The starting design was an antibody Fv directed at a bacterial HPt domain-containing protein.

Target sequence: MLNWDYLNEISGGDSEFIAELLNDFLNSAPALLAQIEQAIARDDAAALTRAAHTLKGSARSIGAESLAEYALALEQLGKSGQLANAPEAWQSLSEQWTQLQRYLDAHLQRNAA

Starting design: VH: QITLKESGPTLVKPTQTLTLTCSFSGFSLFTSGDFFGWIRQPPGKALEWLALINWNDNKGHTTSLKTRLTISKDTSKNQVVLTMTNMDPVDTATYYCARDDWTSRPSIIGLAIWGQGTTVTVSS VL: ELVLTQPPSVSAAPGQKVTISCSGSSSYLRVHEVSWYQQLPGTAPKLLIYDDNERPSGIPDRFSGSKSGTSATLGITGLQTGDEADYYCGTEHALLLIHVFGGGTELTVL

Here is the predicted structure of the unmutated complex.
Amino acid sequence: MLNWDYLNEISGGDSEFIAELLNDFLNSAPALLAQIEQAIARDDAAALTRAAHTLKGSARSIGAESLAEYALALEQLGKSGQLANAPEAWQSLSEQWTQLQRYLDAHLQRNAA
Amino acid sequence: QITLKESGPTLVKPTQTLTLTCSFSGFSLFTSGDFFGWIRQPPGKALEWLALINWNDNKGHTTSLKTRLTISKDTSKNQVVLTMTNMDPVDTATYYCARDDWTSRPSIIGLAIWGQGTTVTVSS
Amino acid sequence: ELVLTQPPSVSAAPGQKVTISCSGSSSYLRVHEVSWYQQLPGTAPKLLIYDDNERPSGIPDRFSGSKSGTSATLGITGLQTGDEADYYCGTEHALLLIHVFGGGTELTVL
Repeated sequence: MLNWDYLNEISGGDSEFIAELLNDFLNSAPALLAQIEQAIARDDAAALTRAAHTLKGSARSIGAESLAEYALALEQLGKSGQLANAPEAWQSLSEQWTQLQRYLDAHLQRNAA
Repeated sequence: QITLKESGPTLVKPTQTLTLTCSFSGFSLFTSGDFFGWIRQPPGKALEWLALINWNDNKGHTTSLKTRLTISKDTSKNQVVLTMTNMDPVDTATYYCARDDWTSRPSIIGLAIWGQGTTVTVSS
Repeated sequence: ELVLTQPPSVSAAPGQKVTISCSGSSSYLRVHEVSWYQQLPGTAPKLLIYDDNERPSGIPDRFSGSKSGTSATLGITGLQTGDEADYYCGTEHALLLIHVFGGGTELTVL
């Protein structure tokens, strides 16, 4: 789910630093996903591009390469104005996000009641 | 059109604190995704990133200078401020502010908009 | 620690093509976008390329960028004497708010 070689390289293997970075991502990603969904519903290509680009950069910053590729696909649809394909790409992104969120929750021991 | 301008003293003495202000005109731009940075360039040398601040008031500083640098923003004044303590002659450089450009289509990530720079000499 | 390495200088004749490399000291560039900046003598840097290969409005298509693995490349075709400048690669980490520049490459048009 994550590129651990990358994470260990940028952190020097500091597990506390990595956990903080992963928590920062978990706290920010839901708002970005909601912004993407809303932009698609409104047919707003500029808003889609901005939110997808931000999610892509945040995902890359934690080594979530697969999620970043799904976010890139949405960014490219926003840039081209081809929002007819965006709902299918959103579904793929949303599924990848659900899997990543479960992985991160388990890794950080964030199983809430 | 967003423009940036650095202002502050051009001469400081060793051990003094440098305060630089980046003013931007056109309209207020602290929206989601905005990044502002300070970069310096000693005479004849490479660009060196100093600090970043984003729309969410998160901050980053170059590790070697982290204890000497403070970055802040004032949205009511359209300003980003850099403070650098304990200046030394090796800190003589041209100082730039720069930011991304979310007014462009598509939005540009990277330092798309730069001020003209201000030269700061640190001399005893 | 992330370091971007560029050749200190390159040169070519007017009308020719030149490439400038940017190599990462780690796997960082494999997953992060590279930007390129032009600095004409006595001026502030100007963004040429973002997102590895995209040009801002107003940048002619004779400037191009690419990335493969941990290495990025700026290409300049149809060289003009006005292209004499220093060229910098850069990259950033969105959550850590880190930005890194390469050491710069001086382009001479002979």

All structures and outcomes described here were computed, and none was checked in the laboratory. Residues are numbered sequentially along each chain.

The Fv lay across the target's helices. Light-chain L95 nestled among target L21, F25, S58 and S61, while light-chain E33 formed salt bridges with target K56 and R60. Other CDR-L1 residues met target Y6 and E9, and CDR-H3 reached target R50, H53 and K79. This design was the first reference, and each candidate was built on and compared with the reference current at the time.

## Heavy-chain I109D

Aspartate replaced an isoleucine that rested against target H53. Predicted binding was about the same, and the reference stood. D109 only grazed that histidine, and the light-chain salt bridges to target K56 and K79 disappeared, as did a repulsive pairing with target E75. These changes may have partly offset one another.

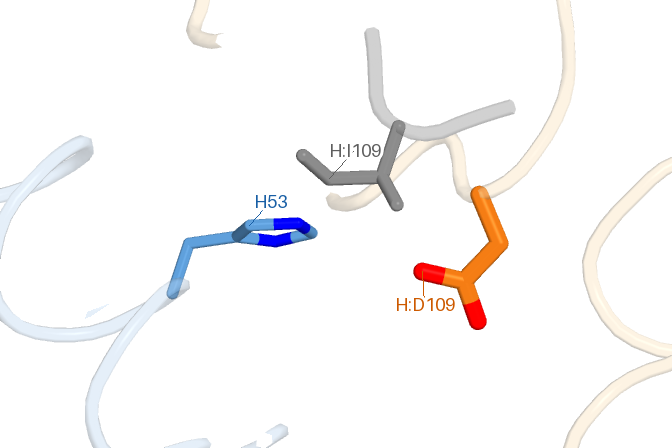
Heavy-chain I109D beside target H53, with the old side chain in gray, the new one in orange and the target in blue. Here and below, any dashes link polar atoms that lie close in one sampled model; the description keeps to bonds found in a majority of the models.

## Heavy-chain S107Y

The serine at this CDR-H3 position had only brushed target R50. Tyrosine was predicted to improve binding, and the candidate became the reference. Its ring lay against target A46, T49 and K79, and the pose shifted, bringing heavy-chain F35 and D100 to target R50. The added coverage probably outweighed the loss of light-chain hydrogen bonds to target Y6 and S61.

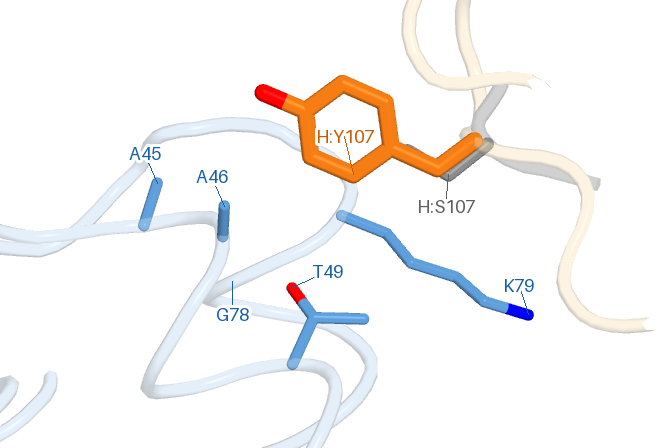
Heavy-chain S107Y near target A46, T49 and K79, with the old binder overlaid on the new pose.

## Heavy-chain S32I

This mutation removed a CDR-H1 serine that hydrogen-bonded to target D44 and touched A47. It was expected to reduce affinity and was dropped. Isoleucine found no lasting contact, and heavy-chain F35 and D100 let go of target R50. A small hydroxyl group plausibly suited the nearby carboxylate better than a branched hydrocarbon did.

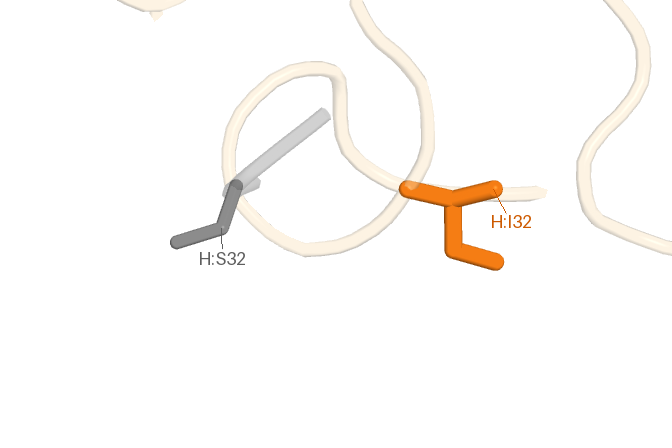
Heavy-chain S32I, with the old binder overlaid on the new pose.

## Heavy-chain Y107R

Arginine took the place of the tyrosine lying against target A46, T49 and K79. Predicted binding was much weaker, so tyrosine stayed. R107 left that patch for target H53. A positive charge was probably a poor fit in a region already lined by target R50 and K79.

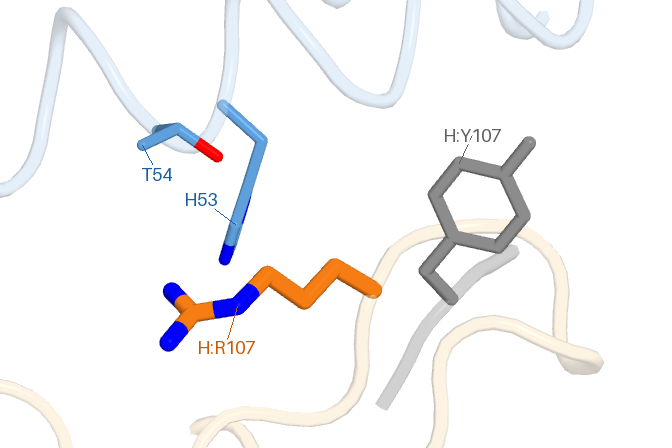
Heavy-chain Y107R near target H53 and T54, with the old binder overlaid on the new pose.

## Light-chain L96R

In the reference, this CDR-L3 leucine had no consistent contact with the target. Arginine was predicted to boost binding and was carried forward. It formed a salt bridge with target D24, a likely contributor to the gain. Heavy-chain contacts also rearranged, with F30 and D34 taking over from F35 and D100 at target R50.

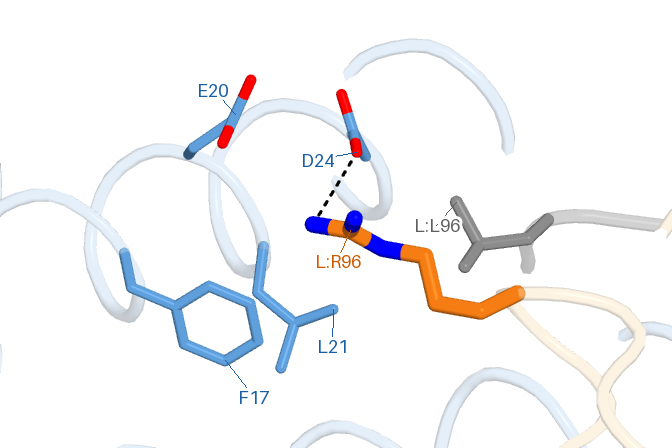
Light-chain L96R among target F17, E20, L21 and D24.

## Heavy-chain R105G

Glycine replaced a CDR-H3 arginine that leaned on target S80 and G81. The change was predicted to impair binding and was not kept. G105 held no stable contact, although heavy-chain W55 and N56 reached target Q35. Losing the long side chain, and perhaps loosening the loop, apparently cost more than those contacts returned.

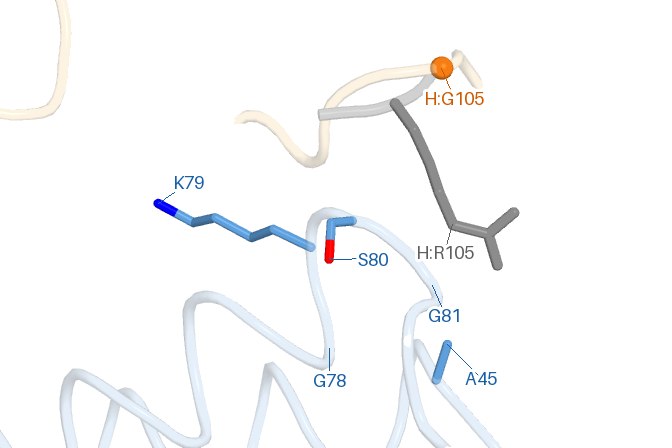
Heavy-chain R105G near target K79, S80 and G81.

## Light-chain R96Y

This candidate exchanged the arginine paired with target D24 for tyrosine. Expected affinity was essentially unchanged, and arginine remained. Tyrosine merely skimmed target L21, while light-chain S27 gained a backbone hydrogen bond to target E9. The salt bridge therefore seemed replaceable, at least by another large side chain with a polar tip.

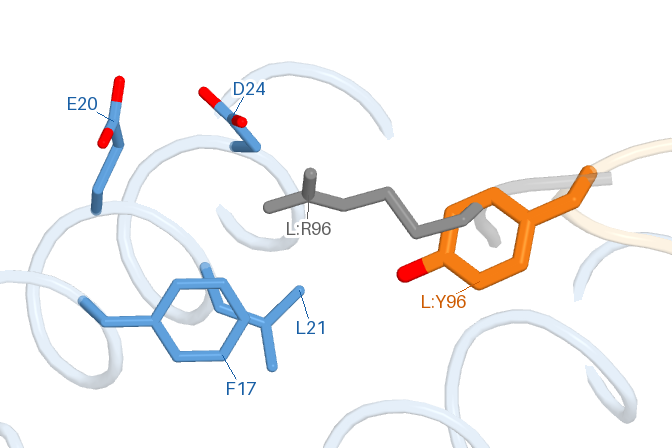
Light-chain R96Y among target F17, E20, L21 and D24.

## Light-chain R96S

The same arginine, with its bridge to target D24, was changed to serine. This was predicted to diminish binding, and the reference stood. Serine made no persistent contact, light-chain H93 lost its hydrogen bond to target S61, and light-chain L95 parted from target L21. Taken with leucine and tyrosine, the result suggested that reach mattered here, beyond charge alone.

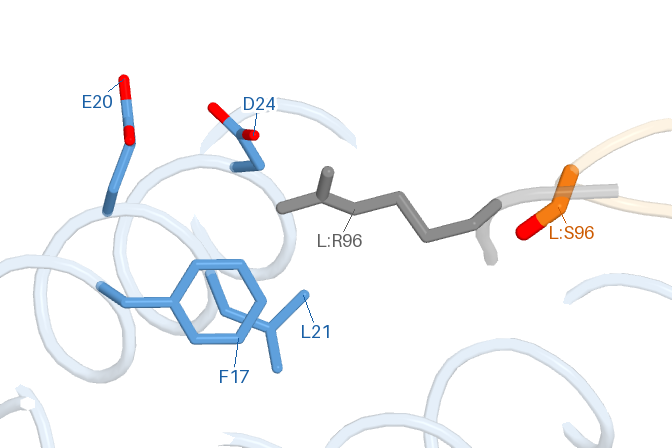
Light-chain R96S among target F17, E20, L21 and D24.

## Light-chain E33R

This mutation reversed the charge of the CDR-L1 glutamate that bridged target K56 and R60. It was expected to reduce affinity sharply and was discarded. The bridges vanished, and R33 sat close to target R60. Turning attraction into repulsion was the likely cause, though CDR-H3 contacts with target A46, S80 and G81 were lost too.

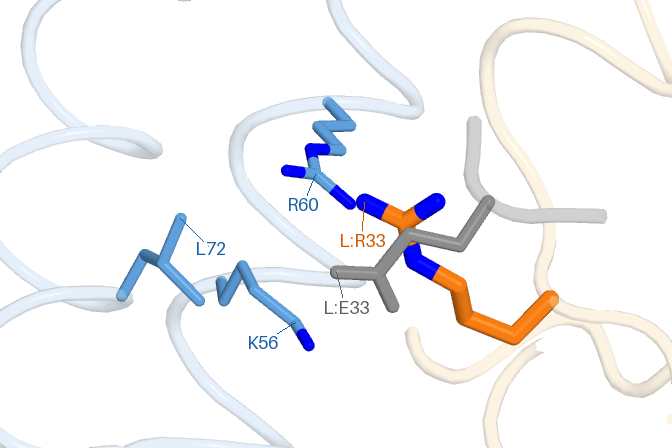
Light-chain E33R beside target K56, R60 and L72.

## Heavy-chain F35D

Aspartate replaced a CDR-H1 phenylalanine that no longer touched the target reliably. Predicted binding was stronger, making this the new reference. D35 made only glancing contact with target R50, but heavy-chain W55 settled against target L32, Q35 and A51, while some contacts with target R50 and K79 lapsed. The benefit may have come from negative charge near the arginine, or indirectly from the seating of W55.

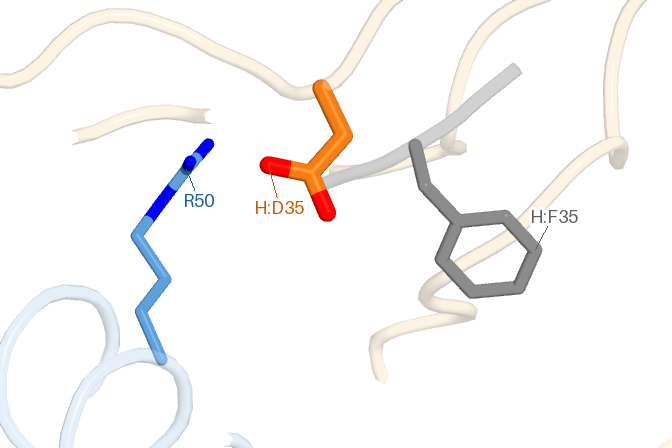
Heavy-chain F35D beside target R50.

## Heavy-chain W102F + Y107P and light-chain S26A

Before these mutations, heavy-chain W102 covered target A46, T49 and R50, heavy-chain Y107 met target A46 and T49, and light-chain S26 lightly touched target E9 and I10. The combination was expected to enhance affinity and became the reference. F102 kept the tryptophan's partners, P107 rested against target K79, and A26 sat more firmly on target I10. Proline may have stiffened CDR-H3, and alanine may have suited its nonpolar neighbor, but this candidate could not separate the contributions.

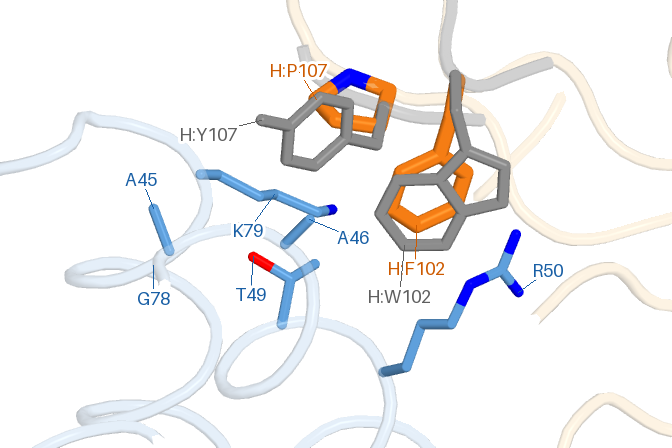
Heavy-chain W102F + Y107P near target A46, T49, R50 and K79.

## Heavy-chain F102W

Tryptophan was restored in place of the phenylalanine covering target A46, T49 and R50. Predicted binding hardly moved, and phenylalanine was retained. W102 touched the same residues, although heavy-chain P107 lost contact with target K79. Either ring appeared adequate, so the preceding gain more likely came from heavy-chain Y107P, light-chain S26A or both.

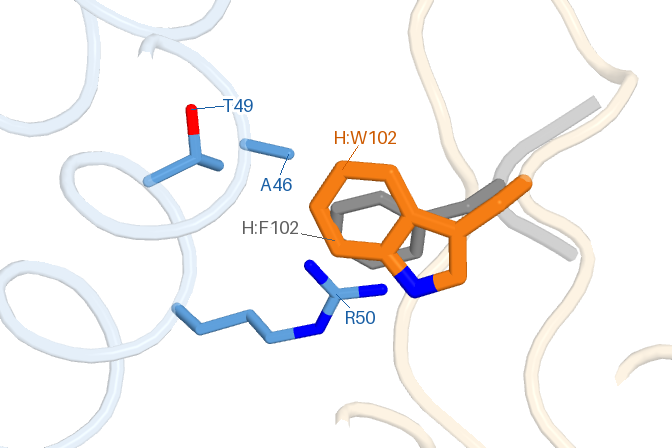
Heavy-chain F102W against target A46, T49 and R50.

## Light-chain A94N

Asparagine replaced the CDR-L3 alanine lying over target G57. No clear change in affinity was expected, and alanine stayed. N94 kept that contact, while light-chain R96 drew away from target L21. The amide seemed to be accommodated without finding a partner of its own.

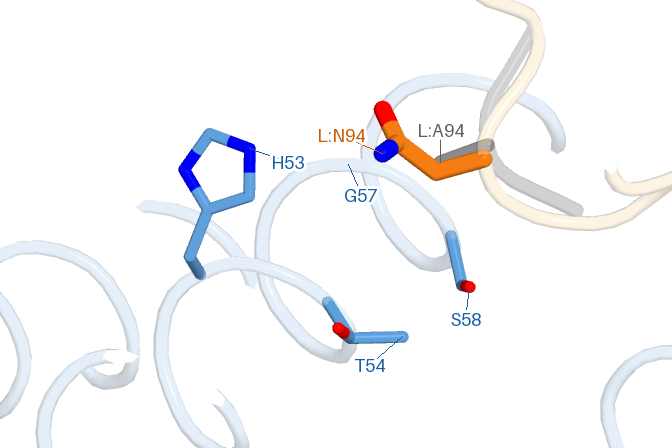
Light-chain A94N near target H53, T54, G57 and S58.

## Light-chain H32V

This CDR-L1 histidine had rested against target S61. Valine was predicted to leave binding about as it was and was not adopted. It had no steady partner, and heavy-chain G33 and D34 lost their bonds to target R50. New contacts from heavy-chain P107 and I109 to target A46, T49 and R50 may have compensated.

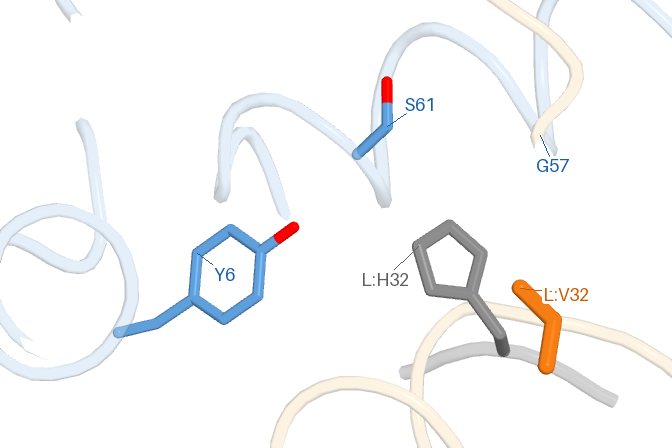
Light-chain H32V near target Y6, G57 and S61.

## The resulting design and the target's preferences

The best design carried heavy-chain F35D + W102F + S107P and light-chain S26A + L96R relative to the start. Its predicted binding was far stronger, and its interface was modelled with confidence.

Final design: VH: QITLKESGPTLVKPTQTLTLTCSFSGFSLFTSGDDFGWIRQPPGKALEWLALINWNDNKGHTTSLKTRLTISKDTSKNQVVLTMTNMDPVDTATYYCARDDFTSRPPIIGLAIWGQGTTVTVSS VL: ELVLTQPPSVSAAPGQKVTISCSGSASYLRVHEVSWYQQLPGTAPKLLIYDDNERPSGIPDRFSGSKSGTSATLGITGLQTGDEADYYCGTEHALRLIHVFGGGTELTVL

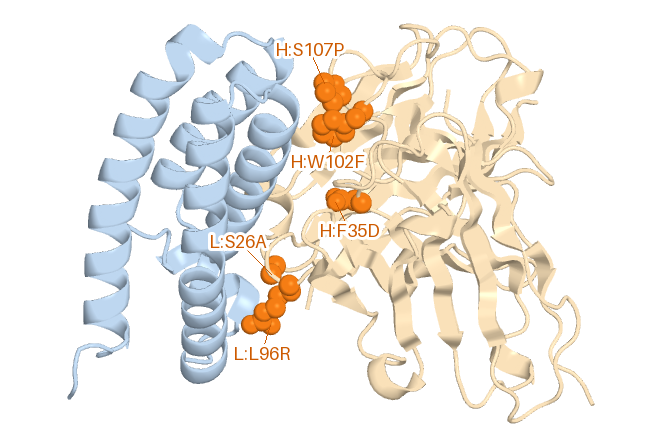
The final complex, with the target in pale blue, the binder in pale orange and side chains that differ from the start as orange spheres.

On the light chain, the predictions favored an acidic residue at 33 facing target K56 and R60, and a long, polar-tipped residue at 96, where arginine paired with target D24 and tyrosine did about as well. Light-chain L95 covered the patch around target L21, F25 and S58, although it was never varied. Light-chain 32 and 94 tolerated the substitutions tried.

On the heavy chain, the predictions favored acidic CDR-H1 residues near target R50, with D34 supplying the salt bridge, and accepted either aromatic ring at 102. Tyrosine at 107, or proline within the combined mutation, suited the surface by target K79. Heavy-chain W55 and N56, also unvaried, engaged the region around target Q35.

Above all, the predictions argued against arginine at light-chain 33 or heavy-chain 107, both close to basic target residues. They also disfavored shortening heavy-chain R105 to glycine or light-chain R96 to serine, and trading the hydroxyl of heavy-chain S32 for isoleucine.